Replacements in an antibody Fv against a GntR family regulator

The target is a GntR family transcriptional regulator from Bacillaceae.

Target sequence: MVENNKMSAFEVTYEKIRDMIFNGELSNGQKITETKLAEQLGVSRTPIREAIKRLEQEKLIAENRVANPTDRDYQNIFEMRILIEKYAIVKAVQFFTDSDVEEMERLVEIGYSGTKEETMEANKAFHERIVAATKNDVMIDYFNQMQSIIYLFRKTVLHYKRPGLIDEHKAIVDAIKDRDASRAERLIEEHLQADLDFALYYLRK

Starting binder, with heavy (H:) and light (L:) chains each numbered sequentially, while unprefixed residues belong to the target: VH: QVQLVQSGAEVKKPGASVKVSCKASGYISKFFPVHWVRQAPGQGLEWMGRIYLSDGDTKYAPRLQDRVTMTRDTSTSTVYMELSSLRSEDTAVYYCASRAYSLKYWGQGTTVTVSS VL: DVVMTQSPLSLPVTLGQPASISCKSSQSLVHDYGSSFLNWFQQRPGQSPRRLIYQVSKRDPGVPDRFSGSGSGTDFTLKISRVEAEDVGVYYCLQAVEGIILFGQGTRLEIK

Predicted structure:
């Protein structure tokens, strides 16, 4: 195999800036200055500008600032999540194989036992797999587009660790194992509402 | 179903290093940490650390972090644990184990004997 | 910081009688992202550990129903309703928190 050496300064720069946003080195609402980032990362302004353009397309940057979603933005996103995930979990109850359930159980175990970073990634994957049960590429694509903003919010609230969050995931997996669509649907709605309530409490501080 | 197969027994002198391998086969997901656990003769189980096969991320037990290094080779689905500056107290059976943090799957164990 | 303590460390049992093993954590793990899961392992002489119980009370496939797990918070129990000769070995509890695995010291079960 011929090694491809086309890894661009853009791709390296994009990943560094994205990671700075997600780990909080660039805080919500912080002004993005091309010159300052170029200095900080030791690269020219061209890969910085291209990285910012991609981050704007992903909604992580708007108007030269790190995204700072309002209470209303978060409420709107969760309203859509509830609609999508309630529909999707009925499909998960119907179509998940034993292997799919095993993967969900693995994500729950990491949620209980992992580092903060591991639990955040497992939580993201948990919801992604539920939505993937729809096999509806349009729905999955729209859900994934929302995930950048949702992920930013989760990193913000992760430090405060909402009590019982993973117990709720466990209960959802148990309902899927039992093929109980009504219970699964109620549990995912209650779970998402609890996440929203926790995030709004934190955002209002 | 996952199976973990380890390299064979090692005899080492104090001050040397040992590198034990663990090959995973079967369904391997992104969230597949491989843990290393050792057991000295007649003693309990001691967690040494873990590595993710997917990206090589590691976390080591604080007691061992200065001497242990874990690596992986994604093309062969194999992880490695290297313990340096061996002492007689490091004589133990070394296990790899996996499935998140609940350790559903265990290797057969690798006996490492450190003697002068 | 968190220590898992098993009792008893040595458990001689008459064949056919019940056995009970306690596992206690020095610190409650309930208030983070939820409680940490507790698992139970059996290690027969000369063998790798084998998981018996996961998520406090769920048996792995092939584990006899005479094994049961219970507990919450800091206190967990493994029970064997009728000990058989094949149950001889060392039993370990395990919890994990913040990416670190914590084992109990082990309980050696022997037939009197």
């Amino acid at each position: 195999m011929v090694e491809n050496n086309k890894m661009s300064a853009f791709e390296v720069t994009y990943e560094k800036i994205r990671d700075m946003i997600f780990n909080g080195e660039l805080s919500n609402g912080q002004k993005i200055t091309e010159t300052k980032l170029a200095e900080q990362l030791g690269v020219s302004r061209t890969p910085i500008r291209e990285a910012i353009k991609r981050l704007e397309q992903e909604k992580l940057i708007a108007e030269n600032r790190v995204a700072n979603p309002t209470d209303r933005d978060y409420q709107n996103i969760f309203e859509m999540r509830i609609l999508i995930e309630k529909y999707a979990i009925v499909k998960a109850v119907q179509f998940f194989t034993d292997s799919d359930v095993e993967e969900m159980e693995r994500l729950v175990e990491i949620g209980y036992s992992g580092t903060k970073e591991e639990t955040m990634e497992a939580n993201k994957a948990f919801h992604e797999r539920i939505v993937a049960a729809t096999k509806n590429d349009v729905m999955i694509d729209y859900f994934n587009q929302m995930q950048s903003i949702i992920y930013l919010f989760r990193k913000t609230v992760l430090h405060y660790k909402r009590p019982g969050l993973i117990d709720e995931h466990k209960a959802i997996v148990d309902a899927i194992k039992d093929r109980d669509a009504s219970r699964a649907e109620r549990l995912i709605e209650e779970h998402l509402q609890a996440d929203l309530d926790f995030a709004l409490y934190y955002l209002r501080k | 179903q996952v199976q973990l197969v380890q390299s064979g027994a090692e005899v080492k002198k104090p001050g040397a290093s040992v590198k034990v391998s663990c090959k995973a086969s079967g369904y391997i997901s992104k969230f597949f940490p491989v843990h290393w656990v050792r057991q000295a003769p007649g003693q309990g189980l001691e967690w040494m650390g873990r590595i993710y096969l997917s990206d090589g991320d590691t976390k080591y037990a604080p007691r061992l972090q200065d001497r242990v290094t874990m690596t992986r080779d994604t093309s062969t689905s194999t992880v490695y644990m290297e313990l340096s500056s061996l002492r007689s107290e490091d004589t133990a059976v070394y296990y790899c184990a996996s499935r998140a943090y609940s350790l559903k799957y265990w290797g057969q164990g690798t006996t490492v004997t450190v003697s002068s | 910081d968190v220590v898992m303590t098993q009792s008893p460390l040595s458990l001689p049992v008459t064949l056919g009688q019940p056995a009970s093993i306690s596992c206690k954590s020095s610190q409650s793990l309930v208030h983070d992202y939820g409680s940490s899961f507790l698992n139970w392992f059996q290690q027969r002489p000369g063998q790798s550990p084998r998981r018996l119980i996961y998520q406090v009370s769920k048996r792995d496939p092939g584990v006899p129903d005479r094994f049961s797990g219970s507990g919450s918070g800091t206190d967990f129990t493994l029970k064997i309703s009728r000990v058989e000769a094949e149950d001889v070995g060392v039993y370990y509890c395990l919890q994990a928190v913040e990416g670190i695995i914590l084992f109990g010291q082990g309980t050696r079960l022997e037939i009197k």

All structures and binding effects here are inferred by computation, not observed.

Problem 1. The starting binder is the first reference. This trial makes K to Y at position H:30 and D to N at position L:32. H:K30 grazes E121, and L:D32 rests against K161. State how the replacements alter the predicted interaction.

Solution. It is greatly diminished, so the reference stays. The variant has no reliable pose from which to read contacts. Each replacement removes a charge near an opposite one on the target, but their effects cannot be separated.

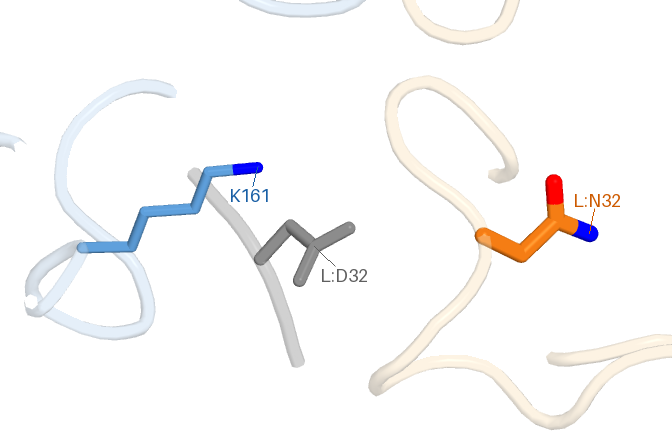
D to N at position L:32 beside K161, with the old side chain gray, the new one orange and target residues blue. Throughout, dashed lines are the polar contacts of just the one model drawn; the text counts only contacts that most of the models share.

Problem 2. The replacements are R to G at position H:99 and S to N at position L:35. H:R99, in CDR-H3, forms a salt bridge and a backbone hydrogen bond with E102, and lies against the like-charged R106. L:S35 only brushes Y112 and D167. Will the binder be predicted to engage more strongly?

Solution. No, far less strongly in the model, and neither replacement is kept. No dependable pose emerges. Glycine cannot reach E102 and may loosen the loop, making it the likelier cause.

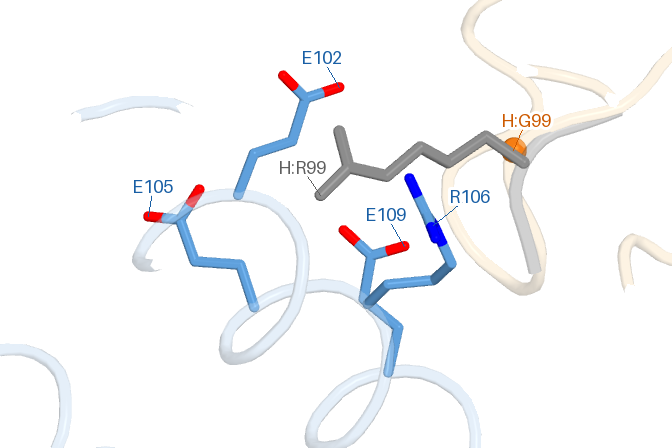
R to G at position H:99, with E102, E105, R106 and E109.

Problem 3. Consider A to L at position H:100 and G to P at position L:99. H:A100 sits against I110, while L:G99 shares a main-chain hydrogen bond with S113. Does this pair reduce predicted affinity?

Solution. Yes, it is predicted to reduce it sharply, and the reference stands. The binder cannot be placed with confidence. Leucine may crowd a space suited to alanine, while proline stiffens the backbone and has no amide hydrogen to donate.

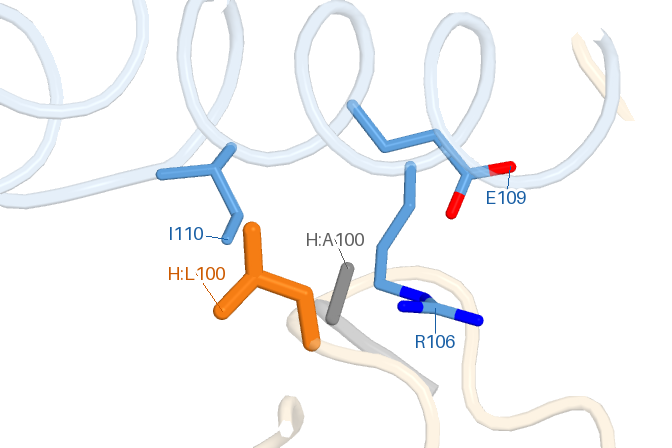
A to L at position H:100, with R106, E109 and I110.

Problem 4. Next come F to S at position L:37 and K to D at position L:58. L:F37 leans on E109 and Y112. L:K58 pairs with D174 but lies near K170 and K177. Afterward, does the modelled binder bind more or less avidly?

Solution. More avidly, it seems, and this variant becomes the reference. L:D58 forms a salt bridge with K170, while L:S37 only skims Y112 and S113. Elsewhere, H:F31 gains a hydrogen bond to R106 through its backbone, and H:K59 leaves T115. Turning repulsion into attraction beside the lysines plausibly helps, though the serine may contribute too.

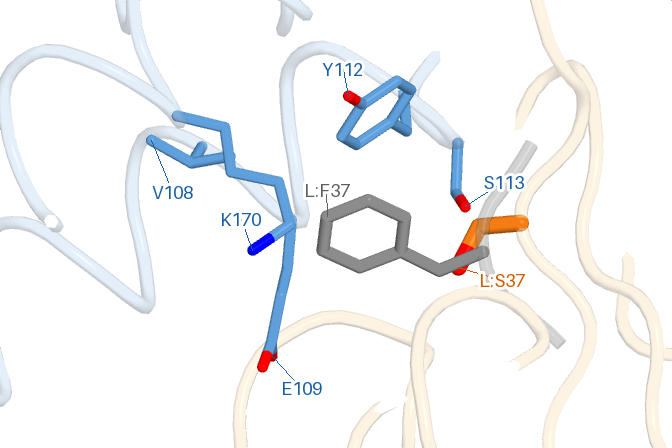
F to S at position L:37, with E109, Y112 and S113.

Problem 5. Suppose someone makes Y to L at position H:101 and V to S at position L:97. H:Y101 contacts S113 and E118 and hydrogen-bonds to the latter. L:V97 hardly meets S113. Would that be a predicted upgrade?

Solution. No, a large predicted downgrade, so both are dropped. The pose becomes uncertain. Leucine lacks the flat ring and the hydroxyl that reaches E118, which probably matters more than the marginal valine contact.

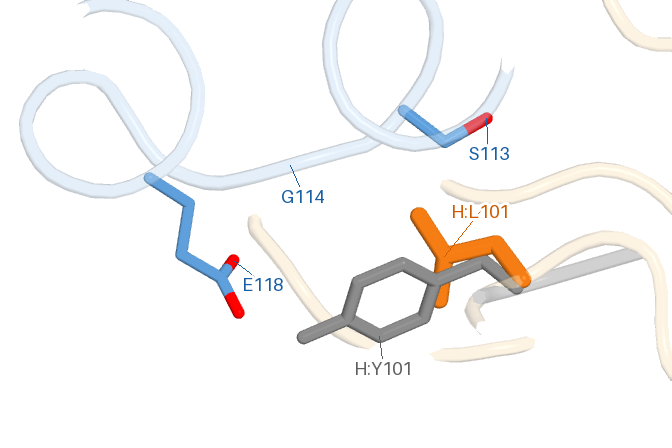
Y to L at position H:101, with S113, G114 and E118.

Problem 6. Take A to S at position H:100 and Y to E at position L:33. H:A100 now touches E109 and I110. L:Y33 lies against T119, K161, L165 and I166, and its backbone bonds to that of G164. Should one worry about predicted binding?

Solution. Yes, binding is predicted to worsen greatly, and the reference is unchanged. No trustworthy pose is found. Glutamate probably suits the nonpolar L165 and I166 poorly, and serine brings a polar group toward I110. Either could be responsible.

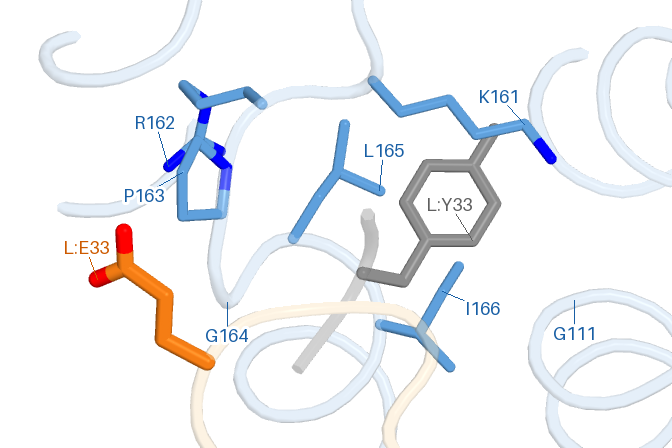
Y to E at position L:33, with K161, G164, L165 and I166.

Problem 7. This trial combines R to G at position H:99 with D to N at position L:32. In the present reference, H:R99 forms salt bridges with E102, E105 and E109 and touches R106. L:D32 contacts K161. State the effect on the computed interaction.

Solution. It is severely diminished, with no settled pose, and the reference holds. Both variants with glycine at H:99 have now fared badly, which suggests that the acidic stripe on this target helix needs a positive partner.

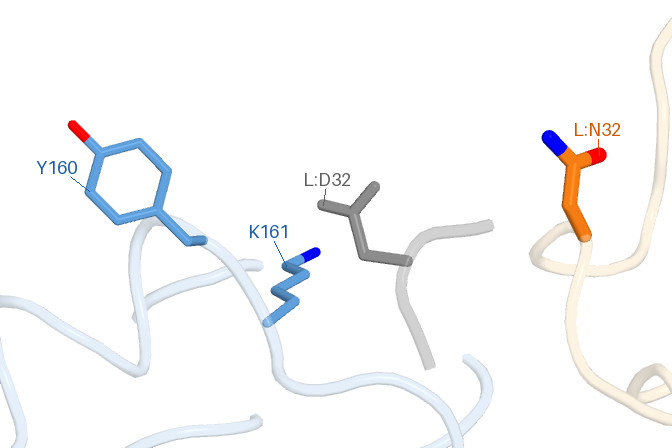
D to N at position L:32, with Y160 and K161.

Problem 8. Here the replacements are R to G at position H:99 and A to G at position H:100. The arginine pairs with E102, E105 and E109, and the alanine nestles against E109 and I110. Will modelled engagement be stronger?

Solution. No, it is predicted to be much weaker, and the pair is discarded. The model finds no convincing placement. Adjacent glycines remove both charge and packing, and probably make CDR-H3 too flexible.

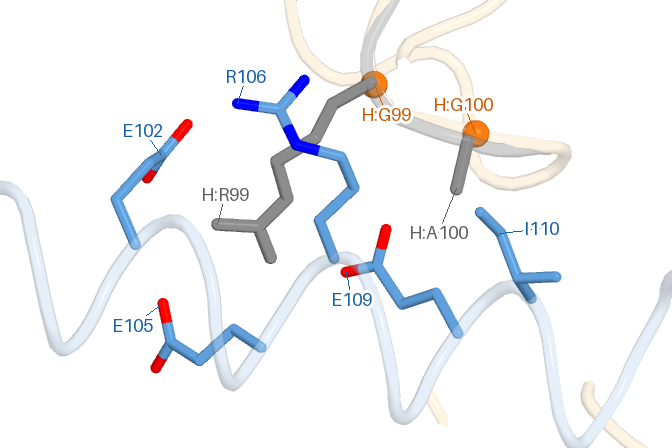
R to G at position H:99 and A to G at position H:100, with E102, E105, E109 and I110.

Problem 9. Consider H to N at position L:31 and A to G at position L:96. L:H31 has no lasting target contact, and the backbone of L:A96 hydrogen-bonds to S113. Do these replacements reduce computed affinity?

Solution. No, they are predicted to raise it, and both enter the reference. L:N31 hydrogen-bonds to the backbone of G111 and Y112, and L:G96 keeps the S113 bond. L:S35 settles against Y112, although L:Y33 loses T119 and L:E98 loses its salt bridge with K161. The small amide seems well suited to the exposed backbone at this helix end, but its contribution is not isolated.

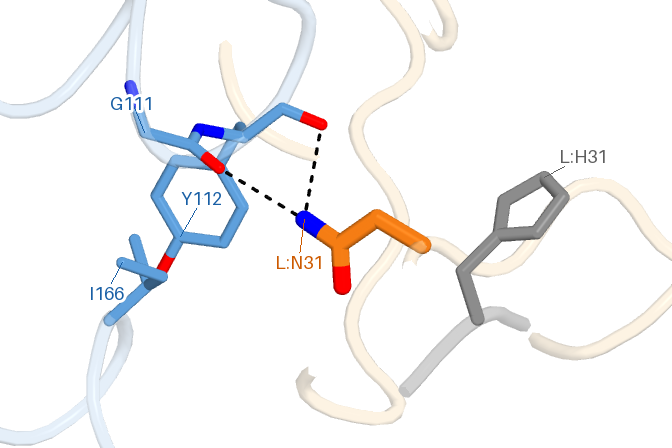
H to N at position L:31, with G111, Y112 and I166.

Problem 10. Next are Y to K at position H:101 and Y to L at position H:105. H:Y101 covers S113, G114 and E118, hydrogen-bonding to E118. H:Y105 touches and hydrogen-bonds to E102. Is the resulting binder predicted to bind more or less avidly?

Solution. Far less avidly, it seems, so the reference remains. No reliable pose results. Lysine might pair with E118, yet variants with lysine or leucine at H:101 both do poorly, hinting that the ring matters. Losing the bond to E102 could also explain this result.

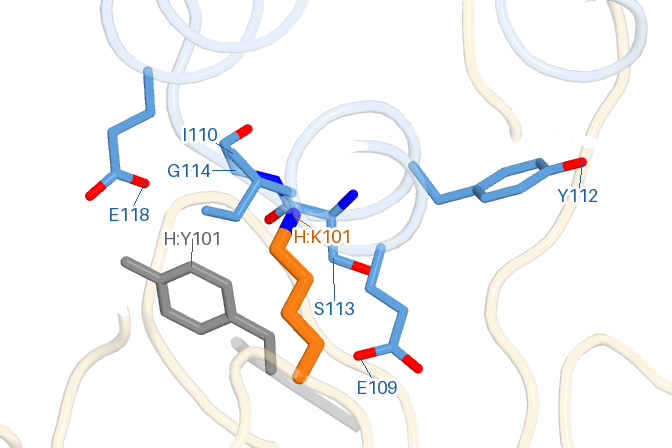
Y to K at position H:101, with S113, G114 and E118.

Problem 11. Suppose one makes P to R at position H:33 and D to N at position L:32. H:P33 just grazes R106. L:D32 now has a salt bridge with K116 as well as touching K161. Would predicted binding be upgraded?

Solution. No, the prediction is more of a wash, and neither is adopted. H:R33 meets I110 and forms a salt bridge with E118. L:N32 touches K116 and hydrogen-bonds to the backbone of G114 and T115. Meanwhile L:Y33 trades K161 for G111 and T119, and H:F31 loses its bond to R106. Gains and losses may cancel. Asparagine at L:32 is tolerable here, which casts suspicion on its partners in trials 1 and 7.

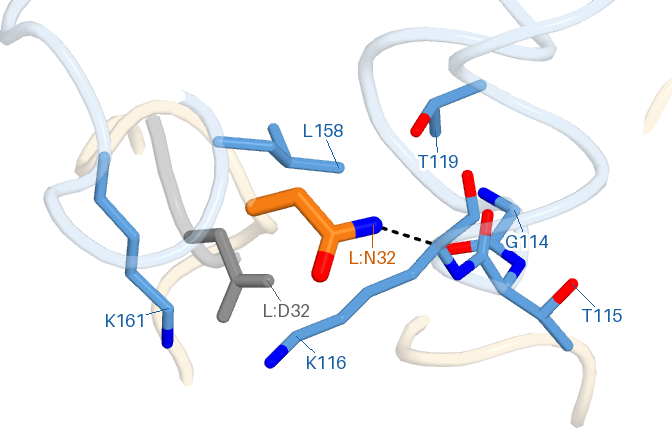
D to N at position L:32, with G114, T115, K116 and K161.

Problem 12. Take P to L at position H:33 and S to G at position H:54. H:P33 makes only glancing contact with R106, and H:S54 has no persistent target contact. Is there reason to fear for modelled binding?

Solution. No, binding should be enhanced according to the model, and this variant becomes the reference. Neither new residue touches the target steadily, and H:F31 loses its backbone bond to R106. The contacts do not explain the gain, though a change in loop shape is possible.

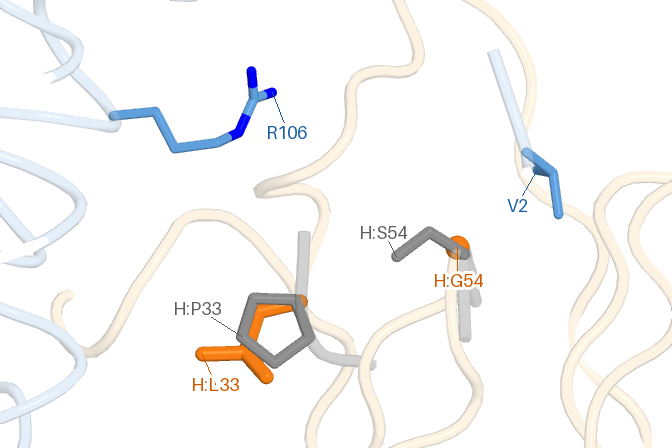
P to L at position H:33 and S to G at position H:54, with V2 and R106.

Problem 13. The replacements are N to V at position L:31 and G to Q at position L:96. L:N31 hydrogen-bonds to the backbone of Y112, and L:G96 uses its own backbone to bond to S113. State how the predicted interaction changes.

Solution. It is greatly diminished, and the reference is retained. The pose is no longer dependable. A valine side chain cannot make the asparagine's bond, and glutamine may be too bulky where alanine and glycine both fit.

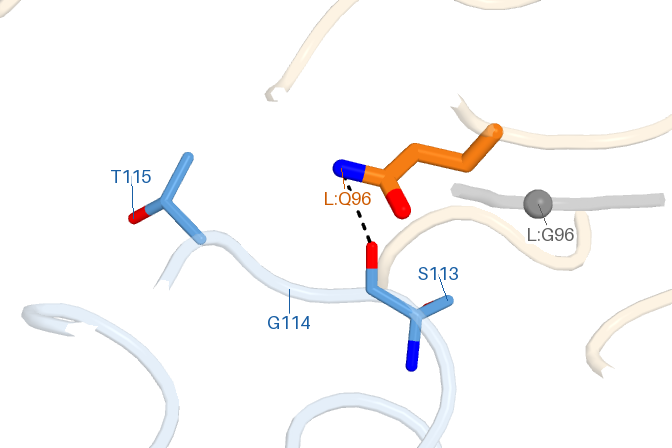
G to Q at position L:96, with S113, G114 and T115.

Problem 14. Consider Y to F at position H:52 and G to S at position H:54. H:Y52 rests on E118 and hydrogen-bonds to it, while H:G54 makes no steady contact. Will the binder be predicted to engage more strongly?

Solution. No, about as strongly in the model, so the reference stays. H:F52 still rests on E118 without the hydrogen bond, and H:S54 stays clear of the target. H:D57 approaches the like-charged E118, while H:Y101 and H:S102 lose packing against E118 and E109, respectively. The hydroxyl at H:52 appears dispensable, perhaps because other residues also hold E118. The result hints that H:L33 matters more than H:G54 in trial 12.

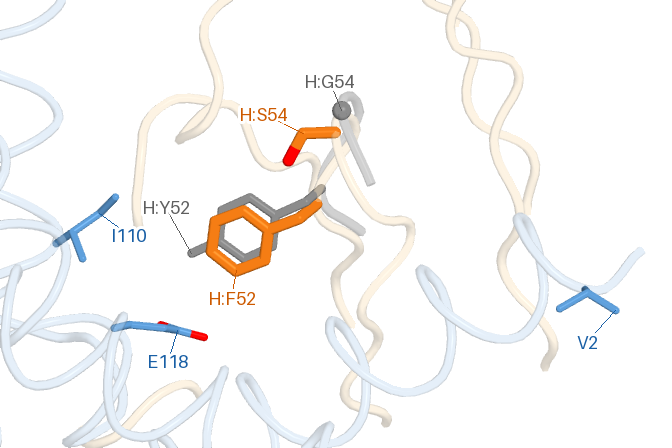
Y to F at position H:52 and G to S at position H:54, with I110 and E118.

The best design is that of trial 12, carrying H:L33, H:G54, L:N31, L:S37, L:D58 and L:G96. It is predicted to bind far better than the start, with a confidently modelled interface.

Final sequence: VH: QVQLVQSGAEVKKPGASVKVSCKASGYISKFFLVHWVRQAPGQGLEWMGRIYLGDGDTKYAPRLQDRVTMTRDTSTSTVYMELSSLRSEDTAVYYCASRAYSLKYWGQGTTVTVSS VL: DVVMTQSPLSLPVTLGQPASISCKSSQSLVNDYGSSSLNWFQQRPGQSPRRLIYQVSDRDPGVPDRFSGSGSGTDFTLKISRVEAEDVGVYYCLQGVEGIILFGQGTRLEIK

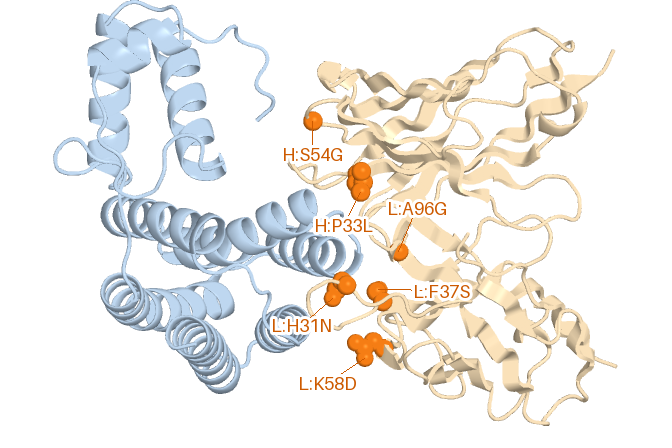
The whole final complex, with the target pale blue, the binder pale orange and side chains that differ from the start as orange spheres.

The predictions favor a binder that complements the target's charges: arginine at H:99 for E102, E105 and E109, and aspartate at L:58 for K170. They favor alanine at H:100 against I110, and tyrosines at H:101 by E118, H:105 by E102 and L:33 by L165 and I166. H:F31 on L107 and I110, and H:R50 paired with E118, also carry the modelled interface but are never varied. Around Y112 and S113, the preference is for asparagine at L:31, a small residue at L:96 and intact backbone bonds from L:96, L:98 and L:99. Leucine at H:33 is favored for reasons that remain unclear.

The predictions argue against glycine at H:99 or H:100, loss of the tyrosine ring at H:101 or L:33, proline at L:99 and bulk at H:100 or L:96. Because every trial changes two residues, these preferences for single positions remain inferences.